Reading the interface between a nanobody and a VRR-NUC domain-containing protein

The starting design is a 117-residue nanobody set against a VRR-NUC domain-containing protein from metagenomes.

Target: MKRKDRFKIRITENNVKRLVKDYLDIKGYFHFPITQGLGAYKGIPDRIAVKNGKTIYIEVKKPGGKQSEHQIKFQVDLERAGGEYILITCFEDLINKII

Starting nanobody: QVQLVESGGGLVQPGGSLRLSCAASRSITYSYVVGWYRQAPGKERESVASHFFKGLRLYADSVKGRFTISRDNAKNTVYLQMNSLKPEDTAVYYCTTLDVLTMEESWGQGTQVTVSS

Predicted structure:
């Protein structure tokens, strides 16, 4: 695919998180990280972003990374309730999934 | 669509240096990513360096420590400083940008870099 050319460069999970943050800024989202603490809901994602009344829940993993069992359950429960969950592992995910 | 014009290529001895420039026809301040690709004869085009909005820079392993990407938003220009050049760096080098509003990629015409003893 055309996008694989940009991804022959090794990228870390922290790099993906930086790309997400900067992309949301440019696209005009109100967004903030979710800081986990004692009693936090299991599997909560890394960040919430809001634009035009639409709220998305964003989980970041490095390329090839997988969600934990708790994260998968969170996604299922959220989507069944009508929420939007987006998994970002690479540059293509970002530009294809967050409009 | 932004127009991109590369310059600064040429013939250089191994171990030498070149600085490529890429002039953009309009502001690149909000270009989410600007970058350099290269294509050697008979090979697929490959990413060399990328400069993302707010400063993250990523490099191909083959050029790390030798090449430095930078941008000057006031001049609408992207640079690639290439040091310690090797014959395997011989290629046509292309500048690219991603337009955030349209999500379109733009590419320059390319500039030839030849590293030959």
């Amino acid at each position: 695919m055309k996008r694989k050319d940009r991804f022959k460069i090794r990228i870390t999970e922290n790099n993906v998180k930086r790309l997400v943050k900067d992309y949301l800024d440019i696209k005009g989202y109100f967004h903030f990280p979710i800081t986990q603490g004692l009693g936090a809901y299991k599997g909560i994602p890394d960040r919430i972003a809001v634009k035009n009344g639409k709220t998305i829940y964003i989980e970041v993993k490095k390329p090839g990374g997988k969600q934990s069992e708790h994260q998968i359950k969170f996604q299922v429960d959220l989507e069944r309730a009508g929420g939007e969950y987006i998994l970002i592992t690479c540059f293509e995910d970002l530009i294809n999934k967050i409009i | 669509q932004v127009q991109l014009v590369e310059s600064g290529g040429g013939l250089v001895q191994p171990g030498g240096s070149l600085r490529l420039s890429c002039a953009a026809s309009r502001s690149i301040t909000y270009s989410y990513v600007v970058g350099w690709y290269r294509q050697a004869p008979g090979k697929e085009r490959e990413s060399v360096a990328s400069h993302f909005f707010k400063g993250l820079r990523l490099y191909a392993d083959s050029v790390k420590g030798r090449f430095t990407i930078s941008r000057d938003n006031a001049k609408n220009t992207v640079y690639l400083q290439m040091n310690s050049l090797k014959p395997e760096d011989t290629a046509v080098y292309y500048c690219t940008t991603l337009d955030v509003l349209t999500m379109e990629e733009s590419w320059g015409q390319g500039t030839q870099v030849t590293v030959s003893s």

Numbering runs sequentially along each chain, not by an antibody scheme. The nanobody's CDR1 and CDR2 loops lie against the target helix running from N15 to K27, and also reach the target's F91. Its CDR3 touches the target's I26, K27 and I95, as well as R6 in the N-terminal loop.

All structures and binding changes here are computed, with none measured in the lab. Each variant makes replacements in the template, the best nanobody so far, and is compared with it.

In CDR2, L58 rests against the target's I9 and I11. True or false: L58I would boost affinity.

Prediction: False; affinity stays about level, so the template is unchanged. Isoleucine reaches the same residues, suggesting that this hydrophobic patch accepts either shape.

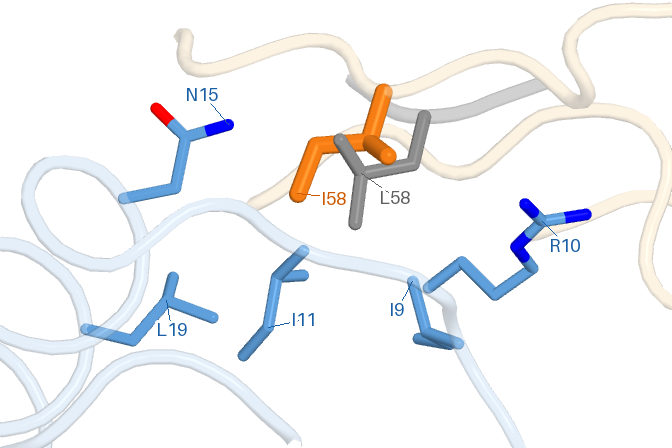
L58I near the target's I9 and I11, with the old side chain gray, the new one orange and target residues blue. These views use one predicted model apiece and draw its polar contacts as dashes; some don't hold up in repeat predictions, and the text doesn't count them.

V33 in CDR1 touches the target's F91, while K54 in CDR2 forms a salt bridge with the target's D25 and lies near D22 and K21. Does V33M with K54N make a better, worse or equivalent binder?

Prediction: A far worse binder, and the template stays. No reliable binding arrangement emerges. Losing the salt bridge or crowding the target's F91 could be responsible.

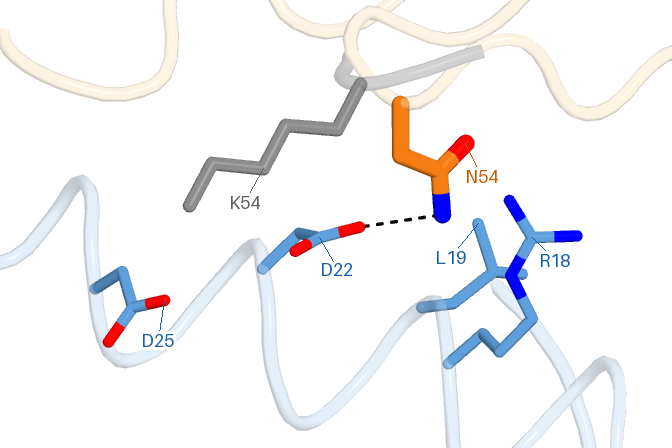
K54N beside the target's R18, D22 and D25.

In CDR2, S50 only grazes the target's I9, and L56 lies against the target's N15, R18 and L19. Which tag fits S50N with L56F: better, worse or tie?

Prediction: Better, and this becomes the template. N50 reaches the target's F7, and F56 keeps leucine's partners. Both larger side chains may fill space more fully, though their contributions cannot be separated.

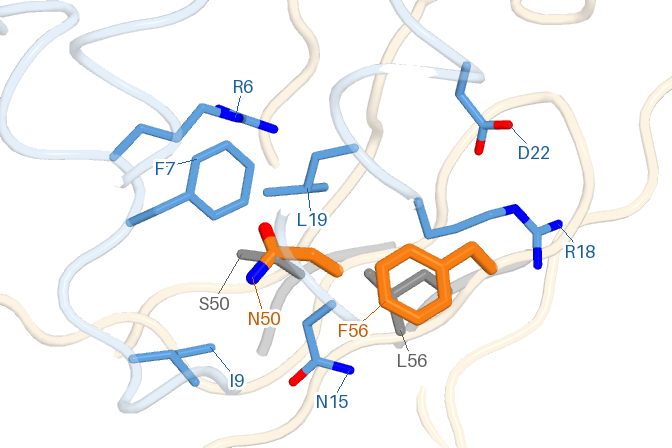
S50N and L56F with the target's F7, N15, R18 and L19.

Y30 in CDR1 brushes the target's I26, and F52 in CDR2 contacts the target's F7 and L19. Does Y30W with F52M favour or disfavour binding?

Prediction: It does neither, and the template stands. W30 remains peripheral. M52 keeps the old partners and adds the target's F91, while the binder's Y32 loses helix contacts, so gains and losses may cancel.

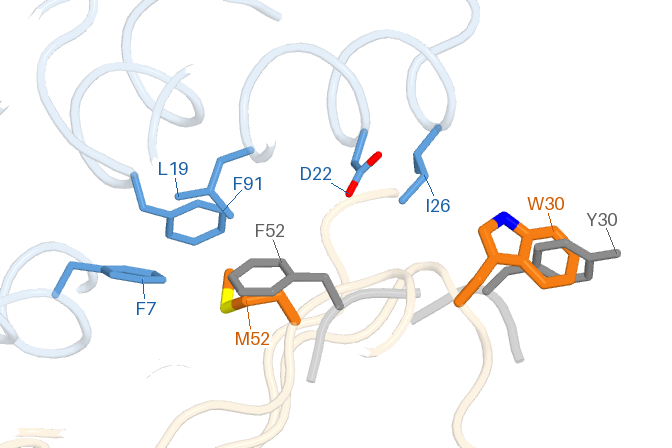
Y30W and F52M among the target's F7, L19, I26 and F91.

F53 in CDR2 sits against the target's D22 and I26. Would F53L compromise the binder's hold?

Prediction: Unlikely; the hold would probably tighten, and L53 joins the template. Leucine keeps both partners and adds the target's Y23, while the binder's V33 and F52 reach the target's F91. The smaller side chain may let this surface settle closer, although the binder's Y32 gives up helix contacts.

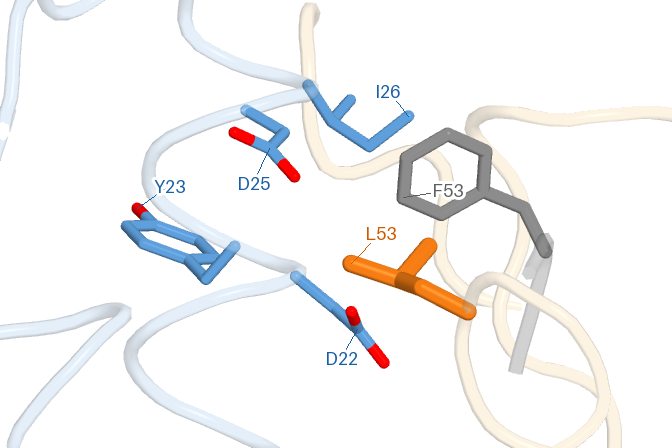
F53L against the target's D22, Y23 and I26.

In this template, E105 in CDR3 makes only glancing contact with the target's M1, R3 and R6. True or false: E105W would raise affinity.

Prediction: False; affinity falls sharply, and E105 stays. Tryptophan meets the target's R6 and F91, but the binder's V33 loses F91 and its L53 loses the target's D22 and Y23. The bulky ring probably disturbs packing elsewhere.

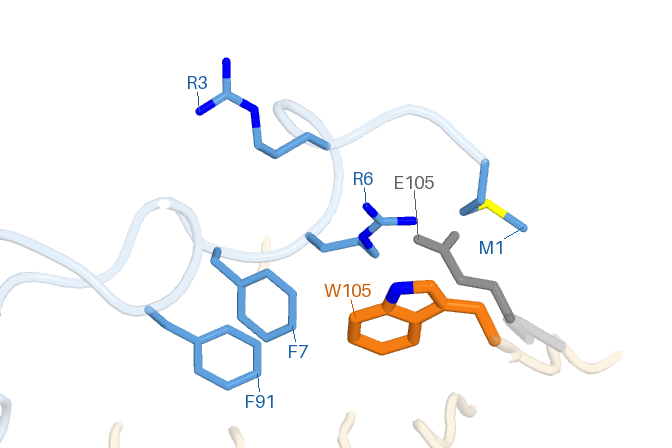
E105W near the target's R3, R6 and F91.

F52 now lies among the target's F7, L19 and F91. Is the F52Y variant a better, worse or equivalent binder?

Prediction: A better binder, and the new template. Tyrosine retains the target's L19 and F91 and forms a hydrogen bond to the backbone of F7. Its hydroxyl plausibly secures the loop while the ring preserves hydrophobic contact.

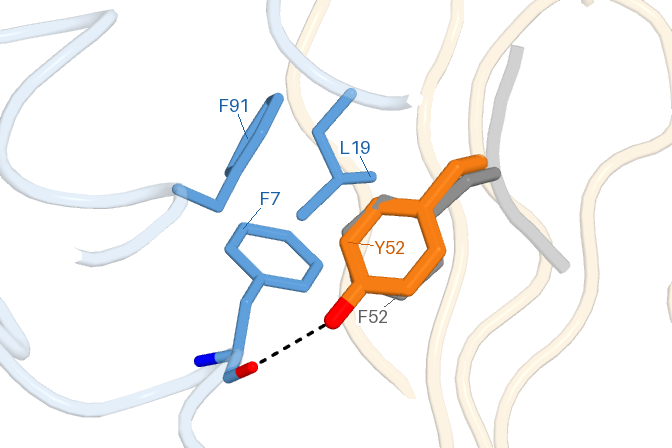
F52Y with the target's F7, L19 and F91.

Alongside Y52 and its hydrogen bond, L98 in CDR3 touches the target's F7, F91 and I95. Tag Y52F with L98W as better, worse or tie.

Prediction: Worse, by a wide margin, so neither is kept. F52 cannot make the hydrogen bond, and W98 trades the target's F7 for Y23. The binder's V33 and N50 also lose F7, suggesting a weakened grip on the target's loop.

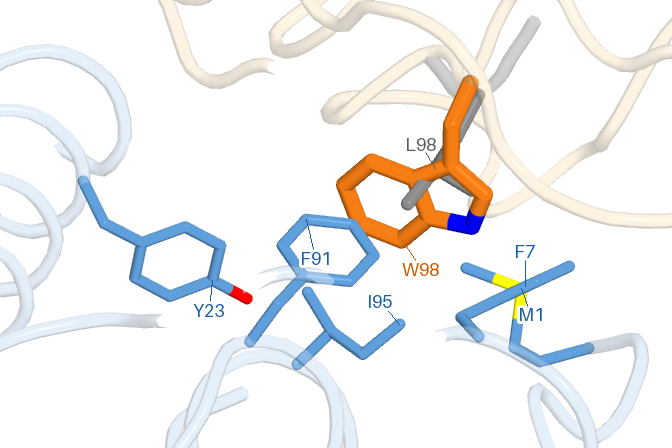
L98W among the target's F7, Y23, F91 and I95.

Y52 and L98 both contact the target's F7 and F91. Does Y52W with L98F favour or disfavour binding?

Prediction: It strongly disfavours binding, and the template stays. W52 touches the target's F7, L19 and F91 without the hydrogen bond, while F98 exchanges F7 for the target's R3. Extra bulk apparently fails to replace the earlier fit.

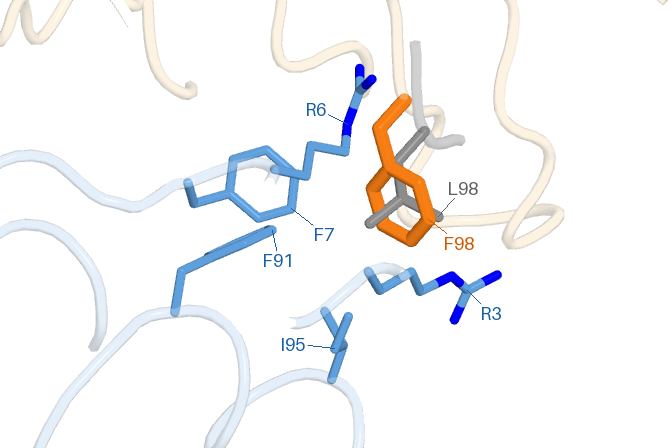
L98F near the target's R3, F7, F91 and I95.

L53 lies against the target's D22, Y23 and I26, and E105 now forms a salt bridge with the target's R6. Would L53R with E105V compromise the hold?

Prediction: Yes, probably severely, so both are dropped. The binder has no dependable modelled position. Putting a charge into a partly hydrophobic site could contribute, as could removing the acid beside the target's basic loop.

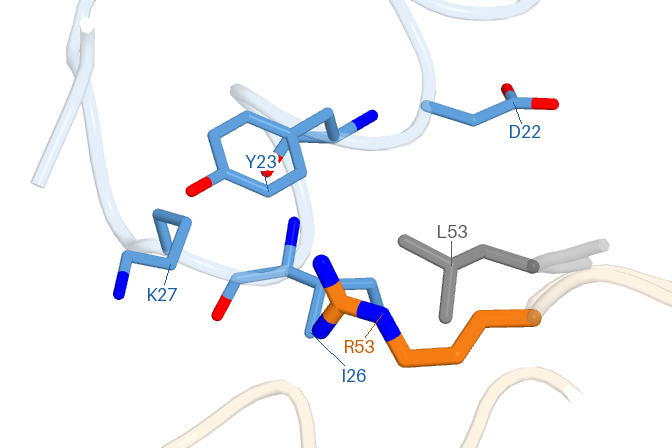
L53R, laid onto the earlier design's pose, near the target's D22, Y23 and I26.

Y52 bonds to the target's F7 backbone, while L53 covers the target's D22, Y23 and I26. True or false: Y52L with L53Y would boost affinity.

Prediction: False; affinity drops steeply, and the template remains. L52 loses the hydrogen bond and the target's F91, which Y53 now reaches. This may undo the advantages of both tyrosine at 52 and a compact residue at 53.

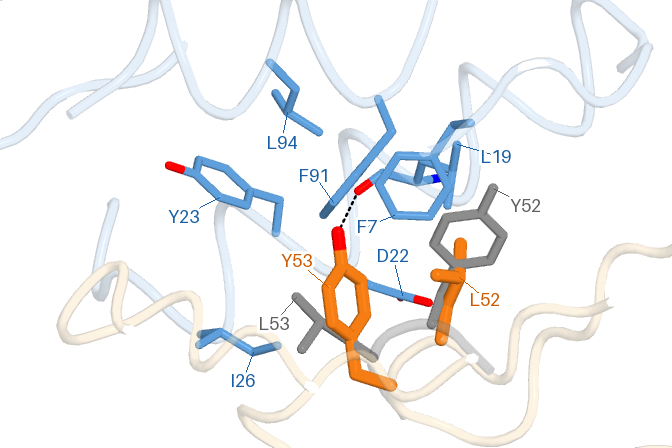
Y52L and L53Y with the target's F7, L19, Y23 and F91.

Y52 bonds to the target's F7, and the backbone of S106 in CDR3 bonds to the target's R6. Evaluate Y52W with S106L: better, worse or equivalent?

Prediction: A much worse binder, which is set aside. W52 touches the target's L19, D22, F91 and L94 but leaves F7, and L106 finds no lasting partner. Losing these ties to the target's loop is a plausible cause.

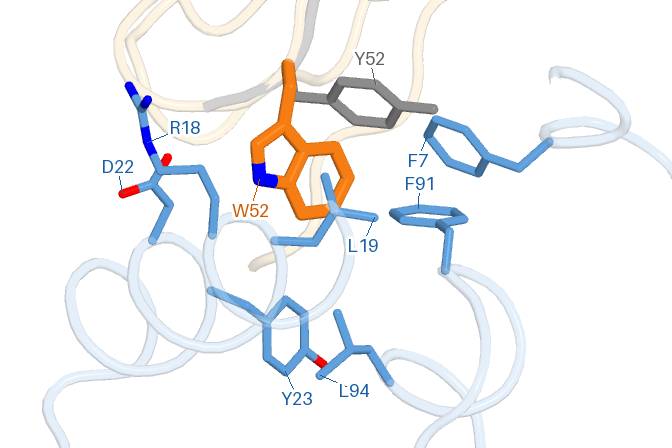
Y52W among the target's F7, L19, D22, F91 and L94.

N50 now bonds to the target's F7 backbone and touches I9, while F56 covers the target's N15, R18 and L19. Is N50S with F56L better, worse or a tie?

Prediction: Worse, so N50 and F56 remain. Serine merely skims the target's R6 and I9, although leucine keeps phenylalanine's partners. This reversal supports the earlier gain without showing which position matters more.

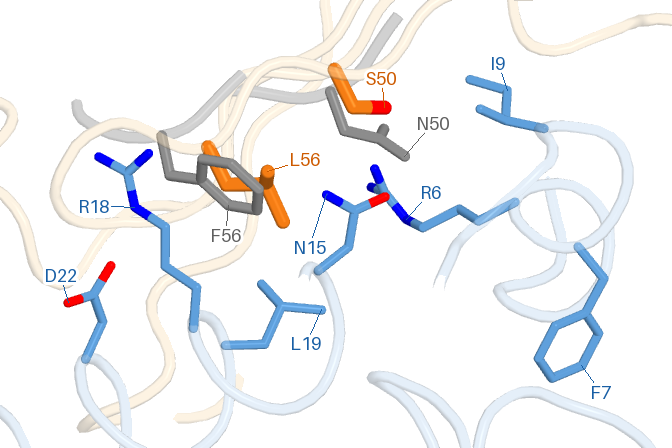
N50S and F56L near the target's F7, I9, N15 and L19.

Y52 and F56 share the target's L19, with Y52 also reaching F7 and F91, and F56 reaching N15 and R18. Does Y52V with F56Q favour or disfavour binding?

Prediction: It heavily disfavours binding, leaving the template in place. Q56 forms hydrogen bonds with the target's N15 but loses L19. V52 loses the target's F91 and the bond to F7. The new polar contacts seem poor compensation.

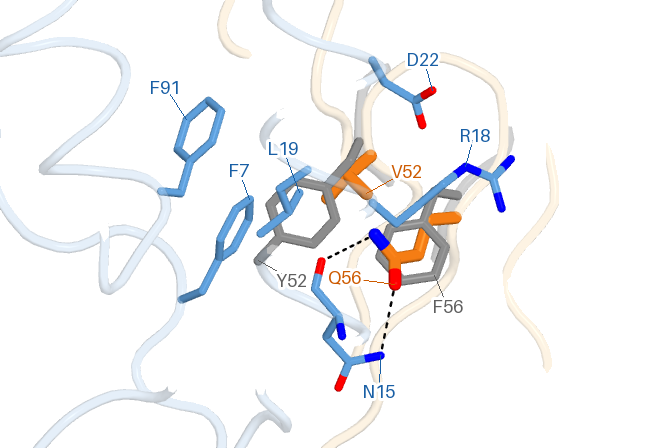
Y52V and F56Q with the target's F7, N15, L19 and F91.

L98 sits among the target's F7, F91 and I95. Would L98F alone compromise the hold?

Prediction: Yes, it likely would, and the template keeps L98. The binder shifts, and its F98, V33 and N50 all lack the former contact with the target's F7. With these neighbours, the ring seems to fit only by moving the binder.

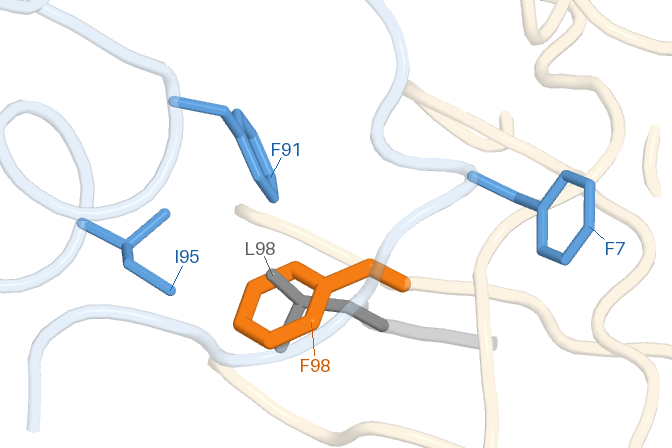
L98F beside the target's F7, F91 and I95.

E105 pairs its charge with the target's R6. True or false: E105Q would increase affinity.

Prediction: False; affinity is essentially unchanged, as is the template. Glutamine gives up the salt bridge and only brushes the target's F7, suggesting that the charge contributes little here.

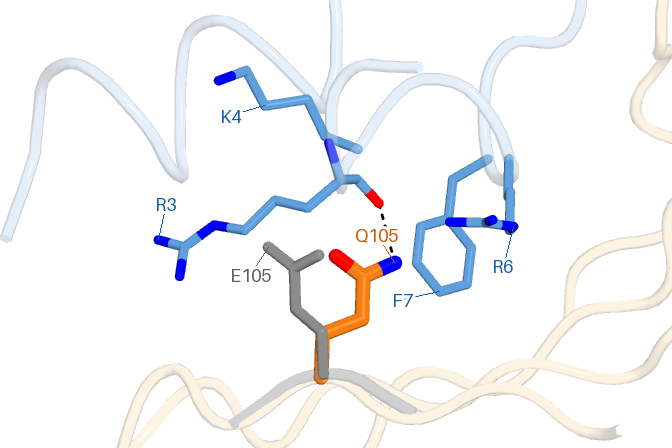
E105Q near the target's R3, R6 and F7.

G35 in CDR1 scarcely reaches the target's F7, while L98 contacts the target's F7, F91 and I95. Does G35M with L98F give a better, worse or equivalent binder?

Prediction: A better binder, which becomes the template. M35 meets the target's M1 and F91, and F98 meets M1 and I95. Since L98F alone is unfavourable, M35 makes the difference in this pairing, perhaps by filling the space glycine leaves and completing a hydrophobic cluster. G35M alone is untested.

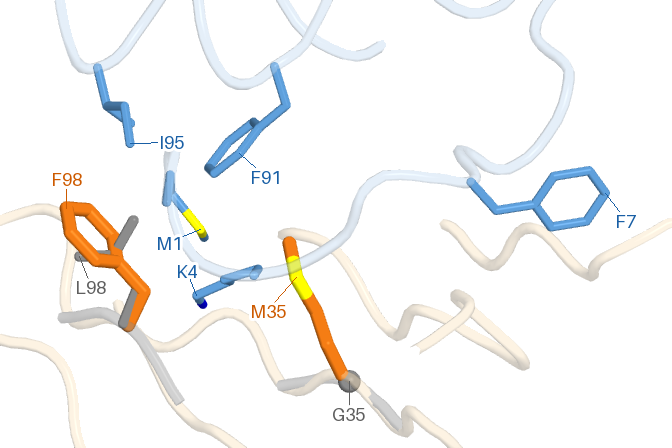
G35M and L98F with the target's M1, F91 and I95.

Y52 now touches the target's L19 and F91 without its earlier hydrogen bond, and F56 still covers the target's N15, R18 and L19. Tag Y52H with F56S as better, worse or tie.

Prediction: Far worse, and the template holds. H52 keeps its partners, but S56 hardly reaches the helix, the binder shifts, and its M35 loses the target's M1 and F91. Smaller, more polar side chains probably give too little support.

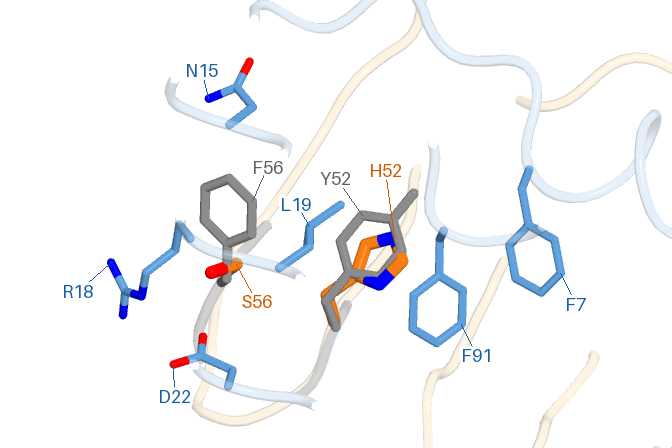
Y52H and F56S near the target's N15, R18, L19 and F91.

The best design overall carries G35M, S50N, F52Y, F53L, L56F and L98F. It is predicted to bind far better than the start, with a confidently modelled interface.

Final nanobody: QVQLVESGGGLVQPGGSLRLSCAASRSITYSYVVMWYRQAPGKERESVANHYLKGFRLYADSVKGRFTISRDNAKNTVYLQMNSLKPEDTAVYYCTTFDVLTMEESWGQGTQVTVSS

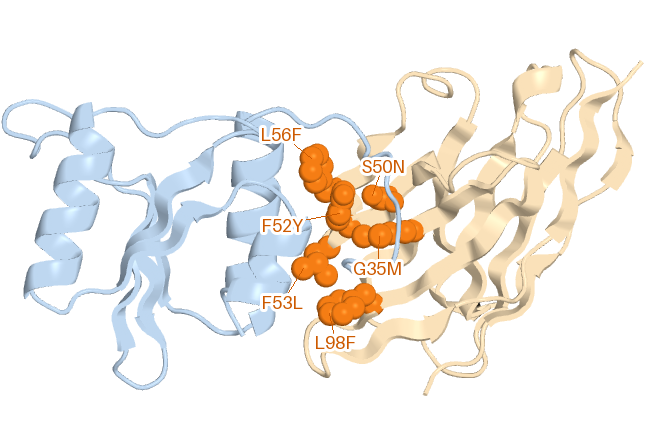
The final complex, with the target pale blue, the binder pale orange and side chains that differ from the start as orange spheres.

Against this target, the predictions favour well-fitted hydrophobic cover, led by CDR2. They prefer tyrosine at binder position 52 over the target's L19 and F91, and a compact leucine at 53 against the target's D22, Y23 and I26. They favour N50 beside the target's I9 together with F56 over N15, R18 and L19, while position 58 accepts leucine or isoleucine. The binder's M35 and F98 work as a pair around the target's M1, F91 and I95.

At the edges, the binder's K54 keeps its salt bridge with the target's D25, its D61 pairs with R10, and its V100 touches K27. Binder position 105 tolerates glutamate or glutamine.

The predictions argue against tryptophan at 105 and phenylalanine at 98 without M35. More tentatively, because these appear only in paired replacements, they discourage tryptophan at 52 or 98, small aliphatic residues at 52, arginine at 53 and polar residues at 56.